Side-chain edits in an antibody Fv against a BolA-like protein

The target was a BolA-like protein from Protostomia: MQAAIENKLKSLNPAHLDIKDFSDGCGAKFDVFIVSDVFNGKPLLERHRMVNGILSEEIPSIHALTLKTWTTSQWKSSMTSC

The starting heavy chain (HC) and light chain (LC), each numbered sequentially, were: VH: QVQLQESGPGLVKPSETLSLTCTVSGFINPYQYLHWVRQAPGKGLEWLGVIDKKGMTDYNTPFTSRLTISVDTSKNQFSLKLSSVTAADTAVYYCAREDGGNLSHWGQGTLVTVSS VL: EIVLTQSPDFQSVTPKEKVTITCRASQSVLFFLHWYQQKPDQSPKLLIKHASTLLSGIPSRFSGSGSGTDFTLTINSLEAEDAATYYCQQDFNSPWTFGQGTKLEIK

Predicted complex (target, then binder):
Amino acid sequence: MQAAIENKLKSLNPAHLDIKDFSDGCGAKFDVFIVSDVFNGKPLLERHRMVNGILSEEIPSIHALTLKTWTTSQWKSSMTSC
Amino acid sequence: QVQLQESGPGLVKPSETLSLTCTVSGFINPYQYLHWVRQAPGKGLEWLGVIDKKGMTDYNTPFTSRLTISVDTSKNQFSLKLSSVTAADTAVYYCAREDGGNLSHWGQGTLVTVSS
Amino acid sequence: EIVLTQSPDFQSVTPKEKVTITCRASQSVLFFLHWYQQKPDQSPKLLIKHASTLLSGIPSRFSGSGSGTDFTLTINSLEAEDAATYYCQQDFNSPWTFGQGTKLEIK
Repeated sequence: MQAAIENKLKSLNPAHLDIKDFSDGCGAKFDVFIVSDVFNGKPLLERHRMVNGILSEEIPSIHALTLKTWTTSQWKSSMTSC
Repeated sequence: QVQLQESGPGLVKPSETLSLTCTVSGFINPYQYLHWVRQAPGKGLEWLGVIDKKGMTDYNTPFTSRLTISVDTSKNQFSLKLSSVTAADTAVYYCAREDGGNLSHWGQGTLVTVSS
Repeated sequence: EIVLTQSPDFQSVTPKEKVTITCRASQSVLFFLHWYQQKPDQSPKLLIKHASTLLSGIPSRFSGSGSGTDFTLTINSLEAEDAATYYCQQDFNSPWTFGQGTKLEIK
């Protein structure tokens, strides 16, 4: 499951991609952190629709999926604040 | 099996508000989205906007001042209201469900005519 | 706003022939380009998602290709039931936009 998600999200040319698997007895659970310039100028709803569209085959088998979808500018700003 | 059905008045007077409802049978999960698309007679398809199950919306730019899309989750119903209509708003109105970034399920459409 | 321009606007075709429809985007949409078929008095039907992925239940004579700005829908060996209007659509940027449509008729 995690490898499939990672491979599909590479199509967004991410500057950073981090997938955390915290699945348990209740099913598949993932946190996805993706940084990509494709998110520039997009509100959160559009960013999430884009990712969900790419993962449409995996999502029915996932119990919980949490997305963090940043631009490279947002990522740079988070690194300089501390 | 998911089915979508549009309903509402087929005739609306100019300057009034067009109001339509889309009833969705079956489950809509948080990763699915409901869109409204219209088609003027003999013309192409025009995207109006999208709503998620939580009520978050995005509208096509020309419609931002006149268009409201809403959801009533207790009834599995999505609504479209378009204010201040003119003859240019005469069209077949479709609701469609986004499954994975594309519109895989469509209602049959309802013709709305704007005429005095 | 991303403008999608289809070519041709209209084509009269003979059964069994190969048909090619093009869609050109005013800026890159990567692979976020989809193809729909609409028959008279019917709702649009999704044929191909993400440029080249054929949906389940769609005949294998349909195929799609392209990325970026130039996309192609191909019908190998046209059948009579393929007479319809075809639309491309992008979801890369809001607002979502459709091409103007390509109408295919049977000779």

All structures were predicted, and every binding outcome was inferred from them rather than measured.

With HC aspartate 52 changed to proline, predicted binding was far worse than for the starting design. Asp52 had rested against target Leu45, and the variant could not be placed reliably on the target. Proline restricts the backbone and has no amide hydrogen, so it may have distorted the CDR-H2 loop.

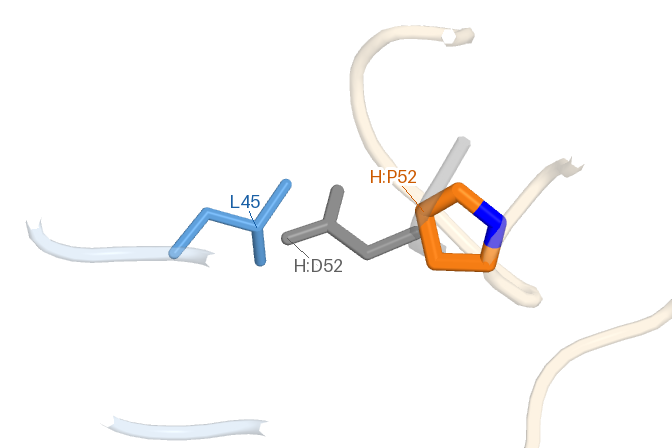
HC aspartate 52 to proline beside target Leu45, with the old side chain gray, the new one orange and the target blue. These views use one predicted model apiece and draw its polar contacts as dashes; the text counts only contacts that most of the models share.

The variant combining HC aspartate 52 to valine with LC serine 94 to tyrosine was predicted to bind far worse. Ser94 had hydrogen-bonded to target Glu46 through both backbone and side chain. A bulky ring may not have fitted there, but no dependable complex emerged, and the valine could equally have been responsible.

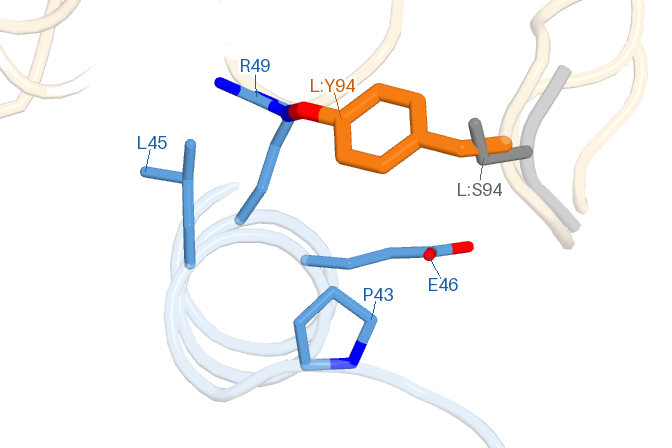
LC serine 94 to tyrosine near target Pro43, Leu45, Glu46 and Arg49.

One would expect the LC serine 94 to histidine variant to bind about as tightly as the running best. Histidine kept the backbone hydrogen bond and packing with target Glu46, while its side chain bonded to target Arg49 instead. LC Phe31 lost contact with target Ile54. The exchange appeared roughly even, and serine was retained.

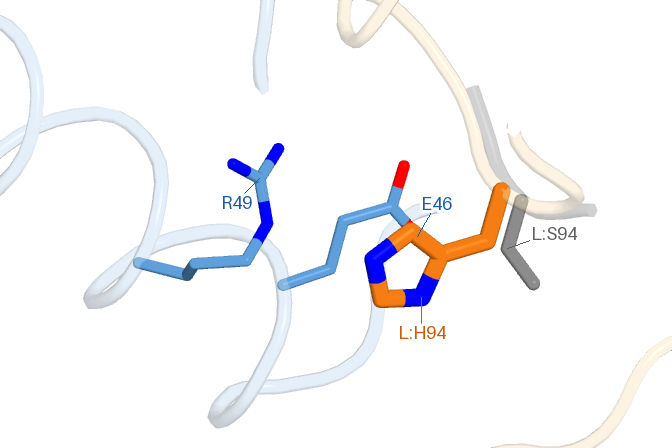
LC serine 94 to histidine beside target Glu46 and Arg49.

Changing LC phenylalanine 32 to tyrosine and LC phenylalanine 92 to isoleucine severely compromised predicted affinity. Both original rings had lain against target Met50, with Phe32 also reaching target Leu12 and Ile54. The variant's placement was uncertain. Burying a hydroxyl in this nonpolar patch, or removing a broad ring from it, could have been costly.

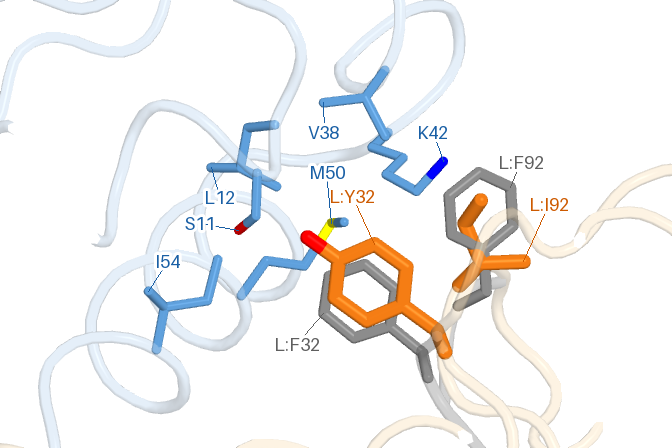
LC phenylalanine 32 to tyrosine and phenylalanine 92 to isoleucine near target Leu12, Lys42, Met50 and Ile54.

For HC tyrosine 33 to arginine with LC leucine 30 to valine, the computed binding outlook was strongly negative. Tyr33 had packed against target Leu45 and Arg49 and hydrogen-bonded to target Asn52, whereas Leu30 had only grazed target Val38. Repulsion between the two arginines was a plausible cause, though there was no trustworthy structure to show it.

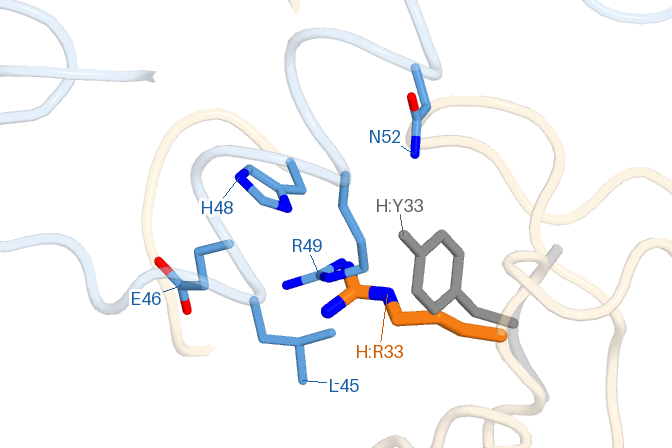
HC tyrosine 33 to arginine, laid onto the earlier design's pose, near target Leu45, Arg49 and Asn52.

When HC tyrosine 33 to phenylalanine plus LC serine 94 to alanine was set against the running best, the predicted advantage went to the running best. Each edit removed a hydroxyl from a residue that had hydrogen-bonded to the target, at Asn52 and Glu46 respectively. The binding geometry became unclear, and either loss might have mattered.

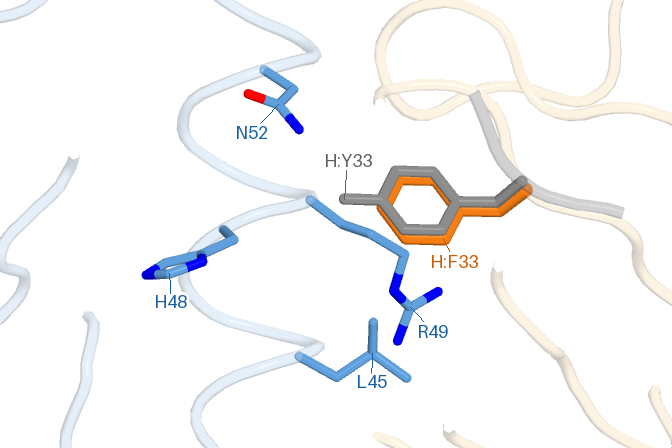
HC tyrosine 33 to phenylalanine near target Leu45, Arg49 and Asn52.

With LC phenylalanine 31 changed to asparagine and LC phenylalanine 32 to histidine, modelled binding was worse. The two rings had covered target Ser11, Leu12, Met50 and Ile54. No reliable arrangement was found for their polar replacements, which probably suited this largely hydrophobic surface less well.

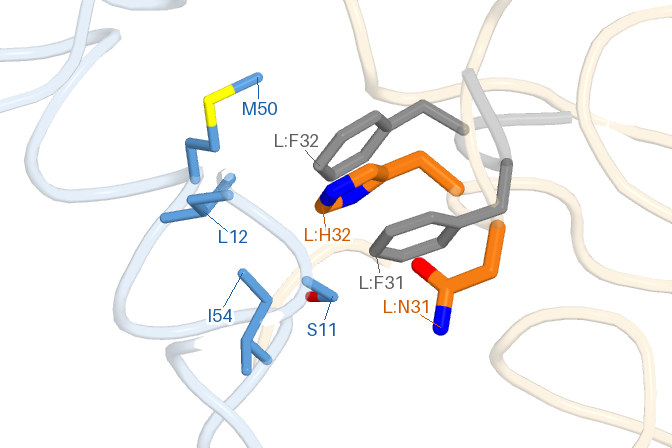
LC phenylalanine 31 to asparagine and phenylalanine 32 to histidine near target Ser11, Leu12, Met50 and Ile54.

The HC glutamate 98 to threonine variant was predicted to bind far worse. Glu98 had lain against target Arg49 and formed a salt bridge with it, and without it the complex was poorly defined. Threonine is shorter and uncharged, so this single edit suggested that reaching Arg49 and pairing with its charge were valuable.

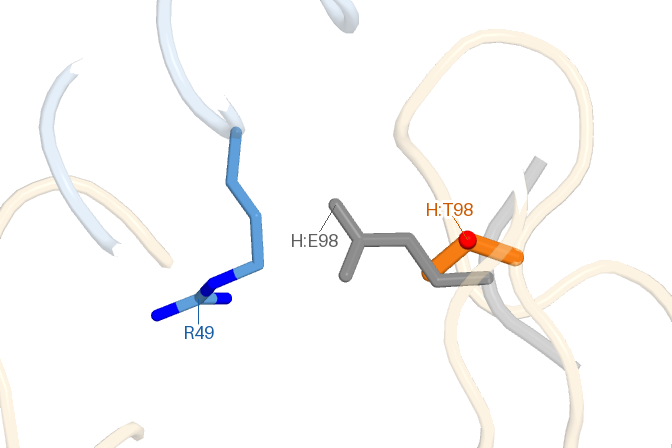
HC glutamate 98 to threonine, laid onto the earlier design's pose, beside target Arg49.

One would expect the variant with HC tyrosine 33 to methionine and LC phenylalanine 32 to valine to bind far more weakly than the running best. It gave up one aromatic ring at target Leu45 and Arg49 and another at the patch around target Met50. Lost packing was a likely explanation, but the new contacts could not be established.

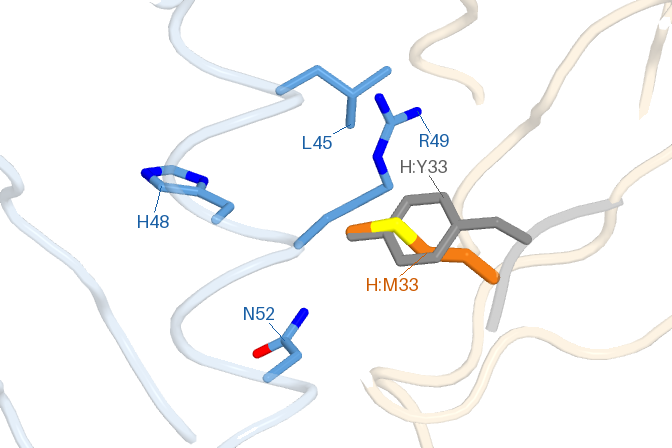
HC tyrosine 33 to methionine near target Leu45, Arg49 and Asn52.

Changing HC tyrosine 33 to histidine and LC asparagine 93 to arginine sharply reduced computed affinity. Asn93 had hydrogen-bonded to target Lys42, which an arginine might repel, and histidine may have been too short to bond to target Asn52 as tyrosine had. Neither idea could be checked, since the variant found no convincing fit.

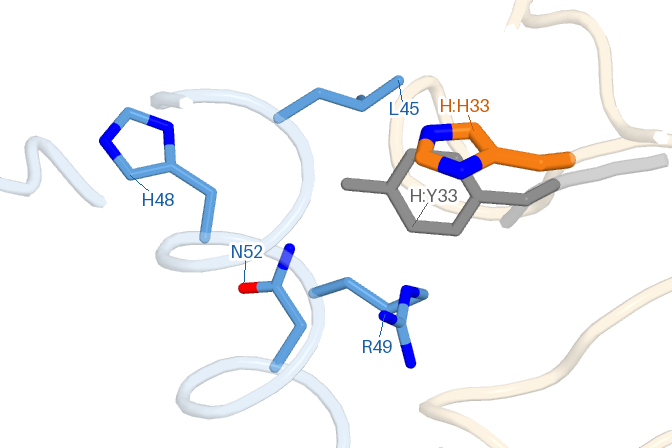
HC tyrosine 33 to histidine near target Leu45, Arg49 and Asn52.

For HC aspartate 58 to tryptophan, the predicted binding outlook was neutral. Asp58 had sat near the like charge of target Glu46, whereas tryptophan leaned on target Leu45. The LC Asp91 backbone gained a hydrogen bond to target Arg49, but HC Tyr31 lost its bond to the backbone of target Leu65, and LC Ser94 lost its packing against target Glu46. Gains and losses apparently cancelled, and the edit was not kept.

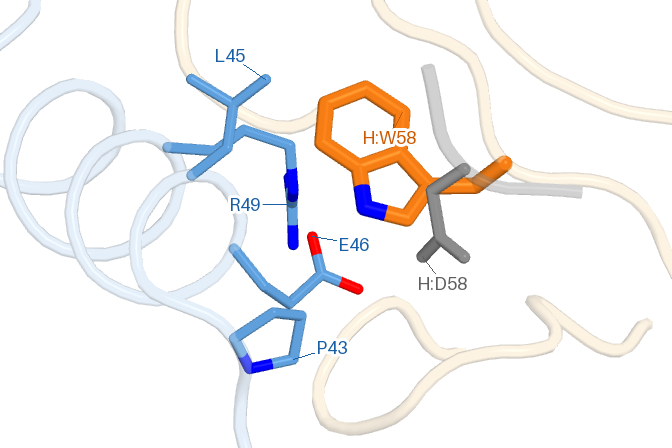
HC aspartate 58 to tryptophan near target Pro43, Leu45, Glu46 and Arg49.

When HC tyrosine 31 to leucine plus HC tyrosine 33 to leucine was compared with the running best, predicted binding favored the running best. Tyr31 had contacted target Asn52, Ile59 and Leu65, and both tyrosines had made hydrogen bonds. The variant's orientation was uncertain, perhaps because leucine offered neither a flat ring nor a hydroxyl.

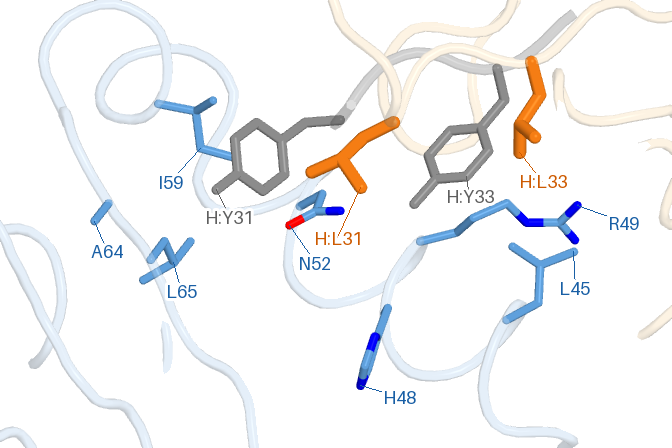
HC tyrosines 31 and 33 to leucine near target Leu45, Arg49, Asn52, Ile59 and Leu65.

With HC asparagine 102 changed to glycine, predicted binding was far better, and this variant became the running best. Neither residue touched the target consistently, so direct contact did not explain the gain. Elsewhere, LC Asp91 gained packing and a backbone hydrogen bond with target Arg49, and LC Trp96 met target Glu46. HC Tyr31 lost its hydrogen bond to target Leu65, while LC Phe32 and LC Ser94 stopped packing against target Ile54 and Glu46, respectively. Glycine's small size and backbone freedom may have let CDR-H3 and its neighboring loops settle more favorably.

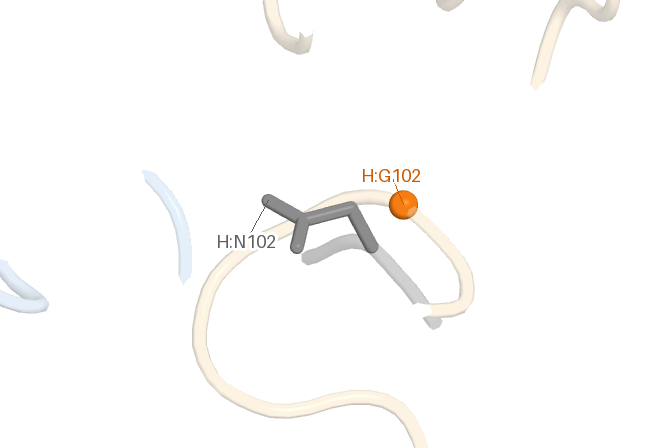
HC asparagine 102 to glycine, with no target residue near enough to be drawn.

The variant adding LC histidine 50 to glutamine and LC asparagine 93 to tryptophan was predicted to bind worse than the new running best. Glutamine replaced packing against target Gly53 with a hydrogen bond to its backbone. Tryptophan only brushed target Lys42, to which Asn93 had bonded, although LC Phe92 gained packing there. Losing that polar contact may have outweighed the gains, but neither edit was tested alone.

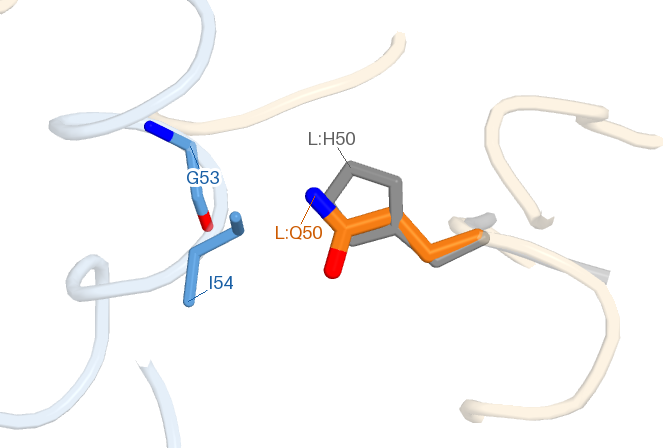
LC histidine 50 to glutamine beside target Gly53 and Ile54.

One would expect the variant with HC tyrosine 33 to phenylalanine and HC glycine 101 to alanine to bind far more weakly than the running best. Phe33 still lay against target Leu45 and Arg49 but made no hydrogen bond to target Asn52, and Ala101 lost glycine's faint contact with target Gly53. The bond from LC Lys49 to target Ser56 also disappeared, as did LC Trp96 packing against target Glu46. The missing hydroxyl, the added methyl or both could have been responsible.

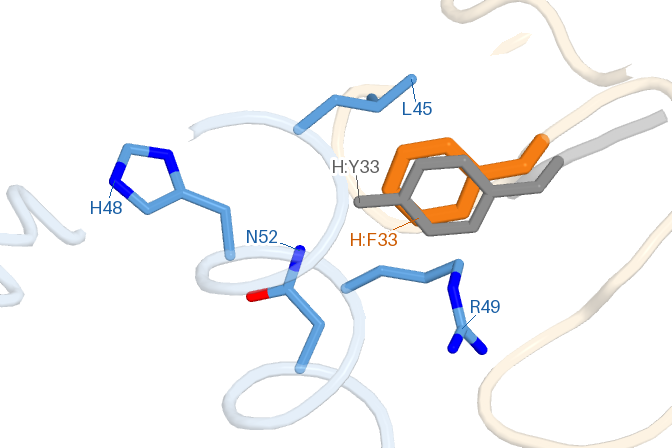
HC tyrosine 33 to phenylalanine near target Leu45, His48, Arg49 and Asn52.

Changing HC asparagine 29 to serine and LC tryptophan 96 to histidine boosted predicted affinity, and both edits joined the running best. Trp96 had packed against target Glu46 and Arg49, whereas the smaller histidine hydrogen-bonded to Glu46. HC Asp58 gained packing against that glutamate and LC Phe32 regained target Ile54, although the LC Phe92 backbone lost its bond to target Lys42. A polar partner plausibly suited the carboxylate better. HC position 29 made no lasting contact before or after, but an indirect contribution could not be excluded.

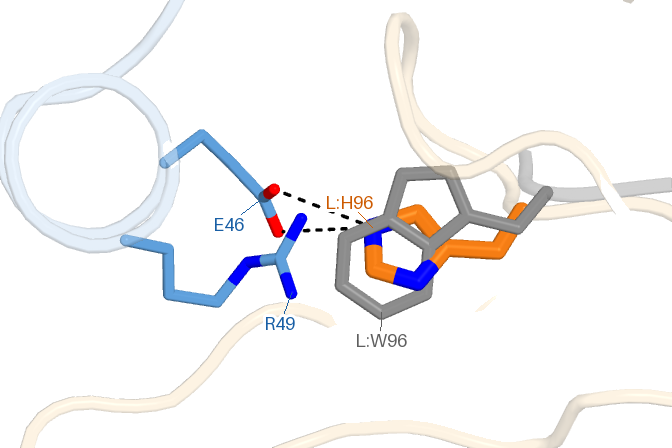
LC tryptophan 96 to histidine beside target Glu46 and Arg49.

For HC glutamate 98 to arginine, the computed binding outlook was negative, and glutamate stayed. The long side chain still reached target Arg49, but like charges now stood where the salt bridge had been, which probably explained the decline. Packing was also lost between HC Asp58 and target Glu46, and between LC His50 and target Gly53.

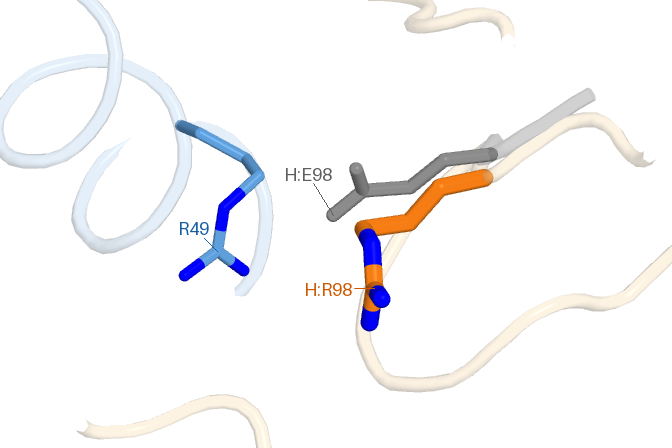
HC glutamate 98 to arginine beside target Arg49.

The best design overall, predicted to bind far better than the start, carried HC asparagine 102 to glycine, HC asparagine 29 to serine and LC tryptophan 96 to histidine: VH: QVQLQESGPGLVKPSETLSLTCTVSGFISPYQYLHWVRQAPGKGLEWLGVIDKKGMTDYNTPFTSRLTISVDTSKNQFSLKLSSVTAADTAVYYCAREDGGGLSHWGQGTLVTVSS VL: EIVLTQSPDFQSVTPKEKVTITCRASQSVLFFLHWYQQKPDQSPKLLIKHASTLLSGIPSRFSGSGSGTDFTLTINSLEAEDAATYYCQQDFNSPHTFGQGTKLEIK

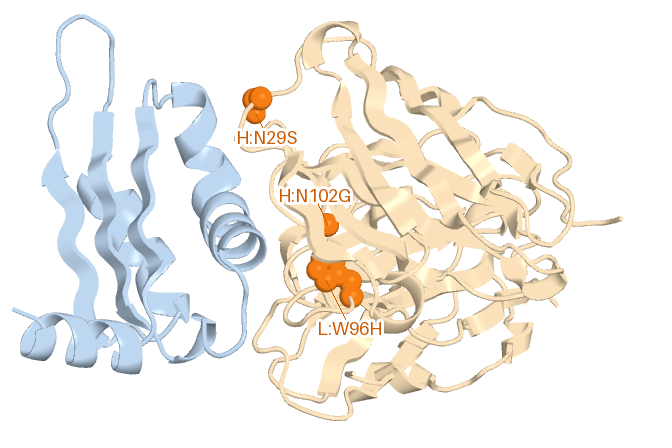
The final complex, with the target pale blue, the binder pale orange and the side chains that differ from the start as orange spheres.

The predictions favored acidic partners for target Arg49, which formed salt bridges with HC Glu98 and LC Asp91 in the confidently modelled final complex. Around these they favored aromatic side chains: HC Tyr33 against target Leu45 and Arg49 with a hydrogen bond to Asn52, HC Tyr31 against target Asn52, Ile59 and Leu65, and LC Phe31, Phe32 and Phe92 over the target's nonpolar Leu12, Val38, Met50 and Ile54. Support for these rings came from paired edits, so their individual worth remained uncertain. Hydrogen-bonding side chains suited the other polar sites, with LC His96, Asn93 and Lys49 meeting target Glu46, Lys42 and Ser56, respectively. Glycine was preferred to asparagine at HC 102, despite making no steady contact. The predictions argued against removing or reversing the charge at HC 98, placing proline at HC 52, and exchanging the aromatic residues over the target's Leu45 and Met50 patches for smaller or more polar ones.